The binder covers a surface of helices, strands and loops, partly nonpolar and partly charged, on a DUF192 domain-containing protein from a Candidatus Woesearchaeota archaeon. It is a 63-residue minibinder with two helices.

Target sequence: MAGKETKFLKDWAVRYIKNKDIITKKITSLKENESDFTVVKETEHKYFIIPFLKDIKEVTEFKKYEHGKTLICFHTNDNFNFLIENWNDFVGLGRHFVIYFVNPFSKLDRVLNICPYTHQLISDEESLKLGLKTMSETVEFTTEEEIKKIVSS

Starting binder: MSSKEIRLEFAESIKDFLLQILKRPRKEISSNKSLSPKERKIYYFILFKIASDLNEYVHDEFK

This is the structural model for those sequences.
């Protein structure tokens, strides 16, 4: 049973993905469940919805899924810090794993797209820290409190 | 291997090659001690943005 934040974020993400496909029209199927959805284009890609990241075990379970995979969460400081604190586990999910940090109400960009494998590949310790921090600033941060207020209205 | 999988694998190979090329300017930025903190931030952002956009392009066009 998915919470209100999960349903809100999933619905927003489905719309976002469909909107990106308006011109190219490559989606052949889209199937929604309570806390994820699967899109088929050339290959299969699964989008997992976890609004607020709290347990690395939830994320490391994605290793079992052998197709392209994206984790979608809100763009909060806690979620971004969770990525940094568990960086090696996220890199270990491989080249086909992406994480989206979403603020649907940002006055800047609304989605931050990070492939941990890719950024690890090109970085040293200093460039990784500064590069990720600067990337995080392209989307306005939100808070769990703000999100709960919006989904309750 | 299907033709869709072959096209994706080739695109991934090109992406990996381009990402390897980005290591050189990253090393030059890292070794240049005359760069200010603000300049380092800008240059690392450019590299990270290029890598992110390249990855997203392959995802959107071939996956």
């Amino acid at each position: 049973m998915a919470g209100k934040e999960t349903k809100f974020l999933k619905d927003w993400a489905v719309r976002y993905i469909k909107n990106k496909d308006i011109i190219t029209k490559k989606i052949t199927s889209l199937k929604e469940n309570e806390s994820d959805f699967t899109v088929v284009k050339e290959t299969e890609h699964k989008y997992f919805i976890i609004p607020f990241l709290k347990d690395i075990k939830e994320v490391t379970e994605f290793k079992k899924y052998e197709h392209g995979k994206t984790l979608i969460c809100f763009h909060t400081n806690d979620n971004f810090n969770f990525l940094i604190e568990n960086w090696n586990d996220f890199v270990g999910l491989g080249r086909h794993f992406v994480i989206y940090f979403v603020n649907p109400f940002s006055k800047l960009d609304r989605v931050l797209n990070i492939c941990p494998y890719t950024h690890q590949l090109i970085s040293d310790e200093e460039s990784l820290k500064l590069g990720l921090k600067t990337m995080s600033e392209t989307v306005e941060f939100t808070t769990e409190e703000e999100i709960k207020k919006i989904v309750s209205s | 291997m299907s033709s869709k999988e072959i096209r994706l694998e080739f695109a991934e190979s090109i992406k990996d090659f381009l990402l390897q090329i980005l290591k050189r300017p990253r090393k030059e930025i890292s070794s240049n001690k005359s760069l200010s903190p603000k300049e380092r931030k800008i240059y690392y952002f450019i590299l990270f943005k290029i890598a992110s956009d390249l990855n997203e392009y392959v995802h959107d066009e071939f996956k």

Every structure and binding effect here is computed by a model, and none is measured. Each design adds binder mutations to the reference, the best design so far, and is compared with it.

What happens with K23A in the first helix and K63F at the tail? The result is a predicted loss. Ala23 gives up the lysine's packing on target Leu121. Phe63 rests against target Thr43, His45 and His96, but the backbone pairing with target Glu42 and Thr43 goes, as does the hydrogen bond to His96.

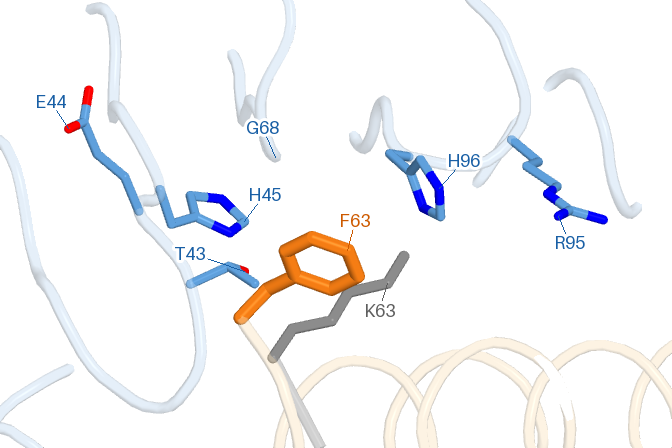
K63F near target Thr43, His45 and His96, with the old side chain gray, the new one orange and target residues blue. In every panel, a dashed line is a polar contact in that particular model; some don't hold up in repeat predictions, and the text doesn't count them.

How do Y44Q and F45H fare in the second helix? They bring a large predicted loss, with no reliable placement of the binder. In the reference, binder Tyr44 lies against target Glu126, Ser127 and Leu130, and binder Phe45 against target Thr134, Met135 and Thr138. More polar replacements probably cover this helical surface poorly.

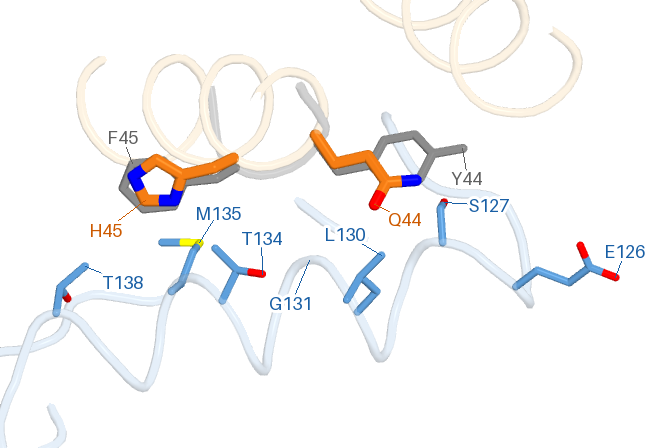
Y44Q and F45H beside target Ser127, Leu130, Thr134 and Met135.

What about F45L with F48E, a turn further along? The predicted loss is large, and the binding mode is uncertain. Binder Phe48 normally sits among target His119, Ile122, Leu128, Gly131, Leu132 and Met135. Burying a charge there would be costly, though this pair alone cannot separate the mutations.

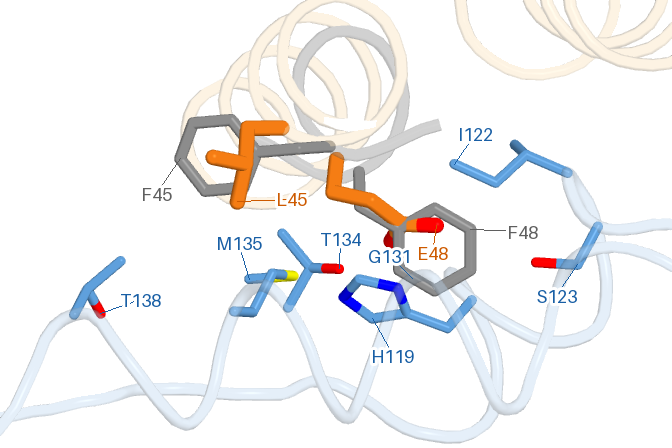
F48E and F45L with target His119, Ile122, Gly131 and Met135.

What follows from K27R, K41E, S52A and N55Q together? They give a predicted gain and become the reference. Binder Glu41 forms a salt bridge with target Lys133, a residue the old lysine would tend to repel. The longer Gln55 still touches target Cys115 and adds hydrogen bonds to Thr118 and the Arg95 backbone. Binder Ala52 loses serine's bond to the target Asn113 backbone, while position 27 still has no lasting contact. The new polar links plausibly outweigh the lost one.

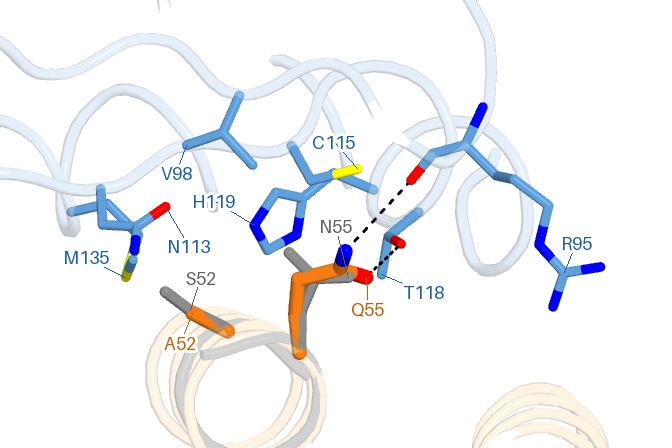
N55Q and S52A near target Arg95, Asn113, Cys115 and Thr118.

How does the reference respond to S30D, Y44W and A51L? A large loss is predicted, without a dependable pose. Binder Ser30 hydrogen-bonds to target Asp124, which an aspartate could repel. Trp44 would lack the hydroxyl of the tyrosine that bonds to target Glu126, and Leu51 might crowd target Thr118, His119 and Ile122.

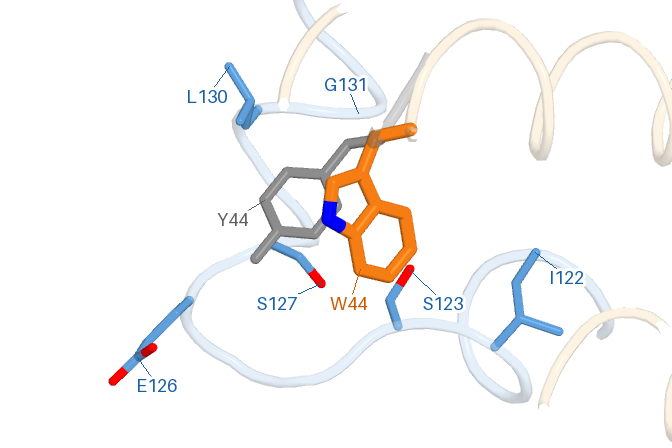
Y44W beside target Glu126, Ser127 and Leu130.

What do K23W, F45I and A52N do? They also produce a large predicted loss and no settled complex. The mutations alter packing on target Leu121 and Met135 and enlarge a residue that only grazes target Asn113 and His119. Poor fit is possible at any of these sites.

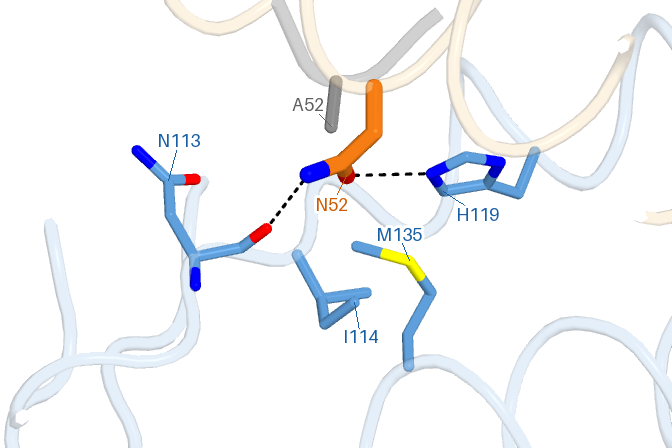
A52N near target Asn113, His119 and Met135.

And F45L paired with H59Q, both in the second helix? This is a predicted gain, and both carry forward. Binder Leu45 retains the packing on target Thr134, Met135 and Thr138, so a ring seems unnecessary. Binder Gln59 keeps histidine's contact with target His45 and adds a hydrogen bond. Since leucine is tolerated here, F48E is the likelier cause of the earlier loss, although the background differs.

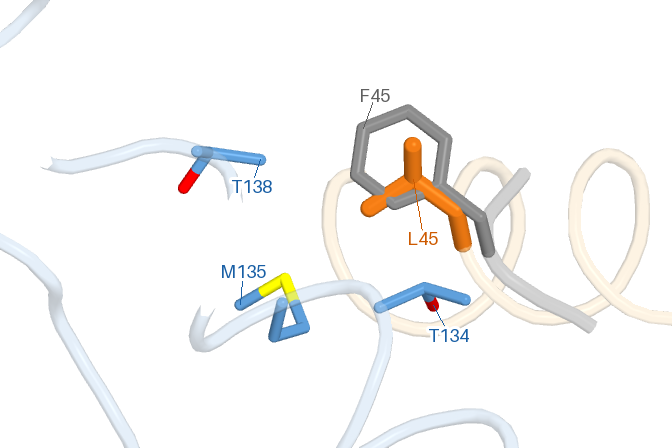
F45L against target Thr134, Met135 and Thr138.

What do K23A and K63F do on this reference? This time the predicted loss is large. Ala23 again leaves target Leu121, and Phe63 merely brushes the target, giving up the bonds to its Glu42, Thr43 and His96. Binder Glu61 also loses its backbone bond to target Lys26, suggesting a loosened tail.

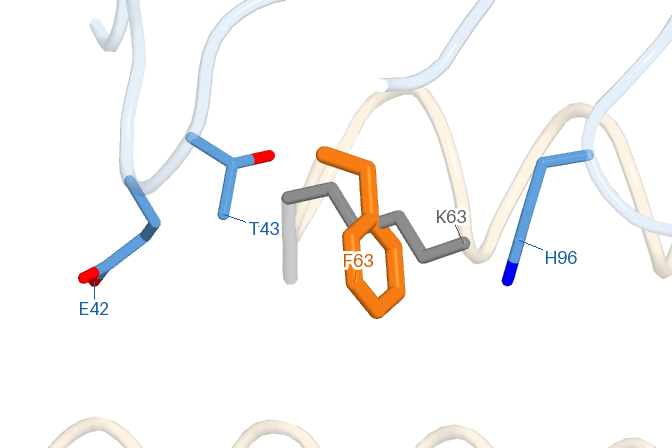
K63F with target Glu42, Thr43 and His96.

Where do L8Q, L47I and E56M lead? They yield a predicted gain and form the new reference. In the first helix, Gln8 hydrogen-bonds to target Glu42, where leucine had no stable contact. In the second, Met56 trades a salt bridge with target Lys20 and a bond to Asn113 for packing on Val98, Tyr100 and Asn113, a patch that should suit its flexible, nonpolar chain. Binder position 47 still only skims target Ile122.

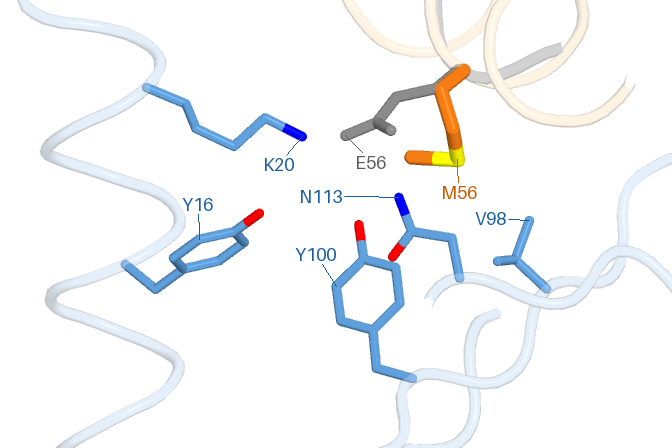
E56M among target Lys20, Val98, Tyr100 and Asn113.

What is the effect of E12L and R26T in the first helix? The model gives a large predicted loss. Leu12 packs on target Arg95 and His96 in place of a salt bridge to Arg95. Thr26 keeps the bond to the target Ile122 backbone but loses arginine's salt bridge to Asp124 and its packing nearby. Binder Leu19 also leaves target Thr118 and Ile122, so this helix probably sits less snugly.

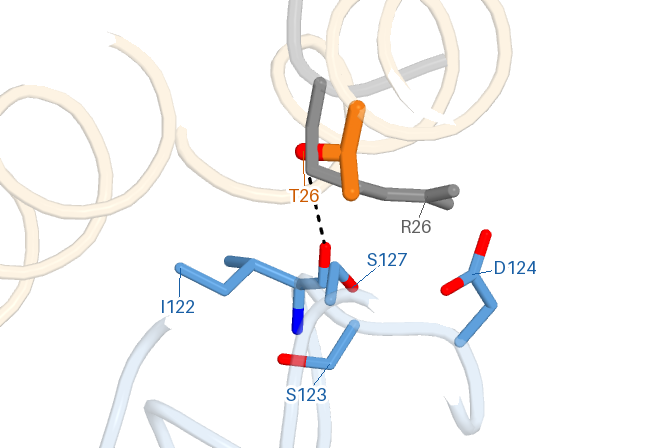
R26T beside target Ile122, Ser123, Asp124 and Ser127.

How do S30N, E41D and F62W compare? They amount to a large predicted loss. Binder Asn30 preserves the bond to target Asp124, and position 62 remains marginal. Binder Asp41, however, loses the salt bridge to target Lys133, apparently being too short. The bridge from binder Asp60 to target Lys20 disappears too.

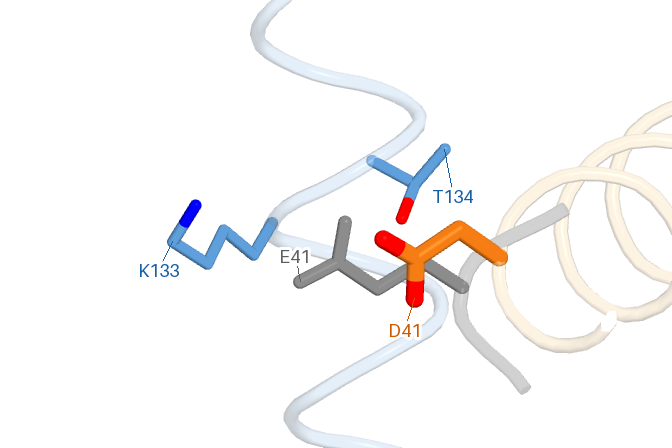
E41D near target Lys133 and Thr134.

What comes of R40H, A51E and D60N in the second helix? A large predicted loss follows, with the binder's position unresolved. Binder Arg40 and Asp60 form salt bridges with target Glu126 and Lys20, which largely neutral replacements cannot reproduce. Glu51 may also force a charge against target Ile122.

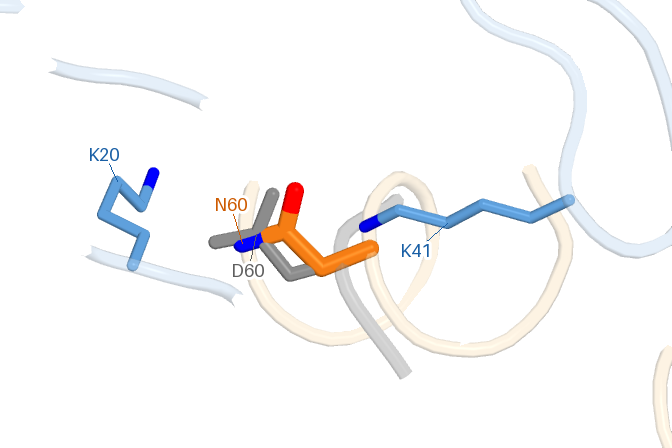
D60N, laid onto the earlier design's pose, with target Lys20 and Lys41.

What if R7H, E41Y, D60A and K63Q are combined? The predicted loss is again large, and no trustworthy pose emerges. The first three remove the charged partners of target Glu42, Lys133 and Lys20, while the fourth alters the residue pairing with target Glu42 and Thr43. The cost may be cumulative.

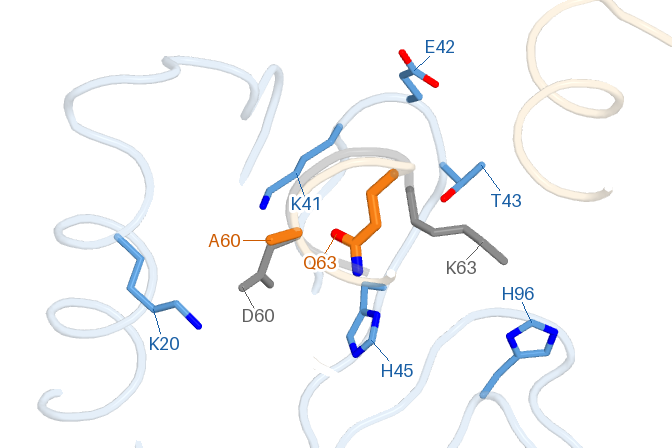
K63Q and D60A near target Lys20, Lys41, Glu42 and Thr43.

How does R7H fare alongside K15Q and K63W? This design shows a predicted loss. Binder Gln15 replaces a like-charge encounter with target Arg95 by a hydrogen bond, which looks helpful. But His7 has only a hydrogen bond to target Glu42 where arginine had a salt bridge. Trp63 packs on target Arg95 and His96, keeping a bond to Thr43 but losing the backbone pairing.

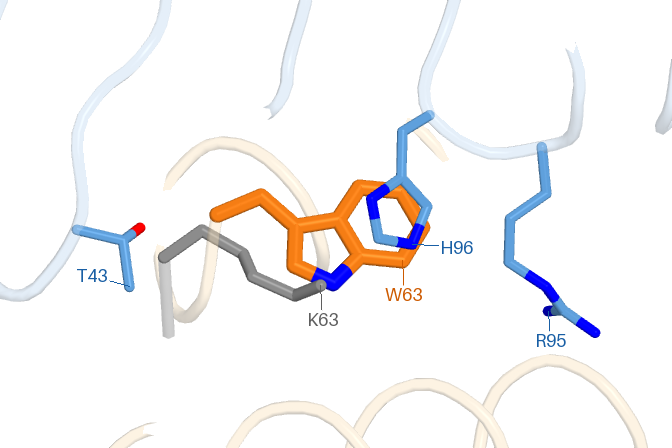
K63W with target Thr43, Arg95 and His96.

What results from L45N, Q59N and F62Y? The outcome is a large predicted loss. Binder Asn45 hydrogen-bonds to target Thr134 but abandons Met135 and Thr138, probably being too small and polar to cover them. Asn59 still touches target His45, and Tyr62 makes little contact. The salt bridges to target Glu126 and Lys20 also vanish.

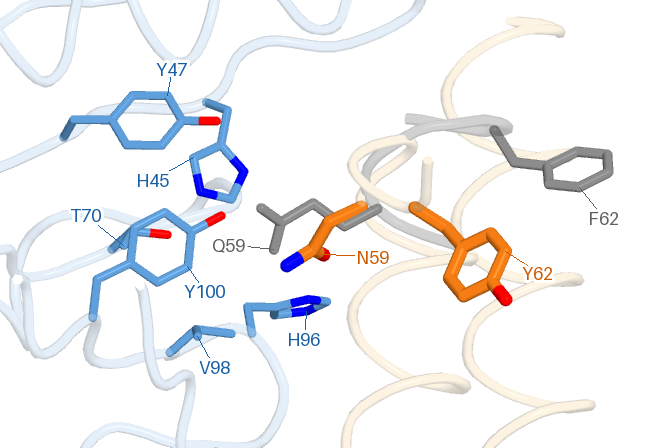
Q59N and F62Y near target His45, Tyr47 and His96.

What happens with K4Y, R26E and E41Q? They cause a large predicted loss and leave the pose in doubt. Binder Glu26 would face target Asp124 with a like charge, and Gln41 cannot form the salt bridge to target Lys133. The effect of replacing binder Lys4, which lies against target Glu42, is unclear.

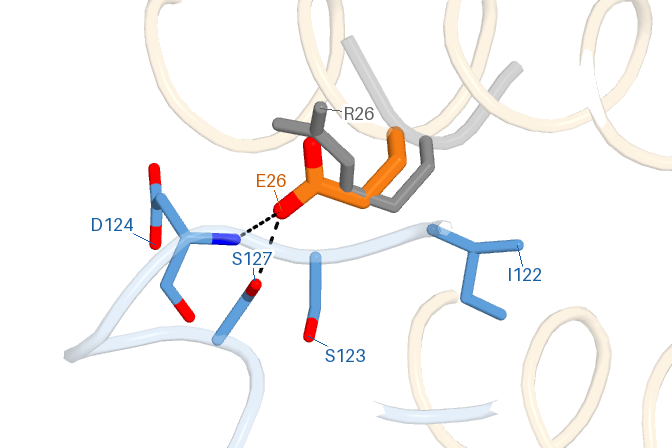
R26E beside target Ile122, Asp124 and Ser127.

The best design overall carries L8Q, K27R, K41E, F45L, L47I, S52A, N55Q, E56M and H59Q. It shows a large predicted gain over the start, with a confidently modelled interface.

Final binder: MSSKEIRQEFAESIKDFLLQILKRPRREISSNKSLSPKEREIYYLIIFKIAADLQMYVQDEFK

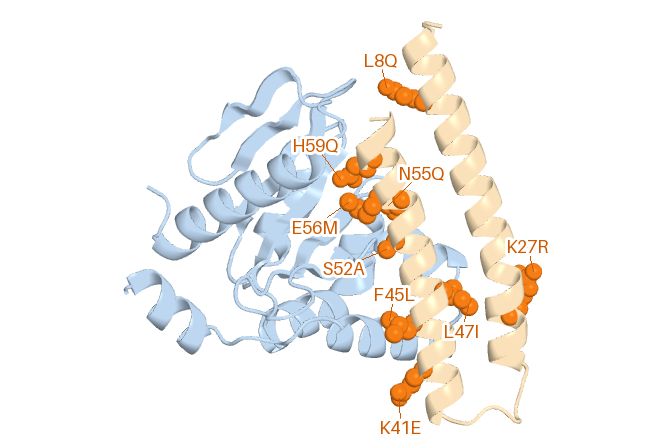
The whole final complex, with the target pale blue, the binder pale orange and side chains that differ from the start as orange spheres.

The predictions favor a nonpolar center ringed by matched charges, though mutations always came in groups, so individual preferences are inferred. On the binder, Phe48 fills the hollow around target Ile122 and Met135, flanked by Tyr44 and Leu45. Met56 covers target Val98 and Tyr100, while Leu19 and Lys23 lie against target Ile122. Small residues appear to suit binder positions 51 and 52, and glutamine supplies hydrogen bonds at 8 and 55 and contact with target His45 at 59.

Around the rim, the model favors binder arginines at 7, 26 and 40, facing target Glu42, Asp124 and Glu126. Acidic binder residues at 12 and 16 meet target Arg95, while those at 41, 60 and 61 meet target Lys133, Lys20 and Lys26. The predictions argue against polar or charged replacements in the center, shortening or neutralizing the salt-bridge partners, and aromatic residues at binder position 63, where lysine preserves the tail's backbone pairing.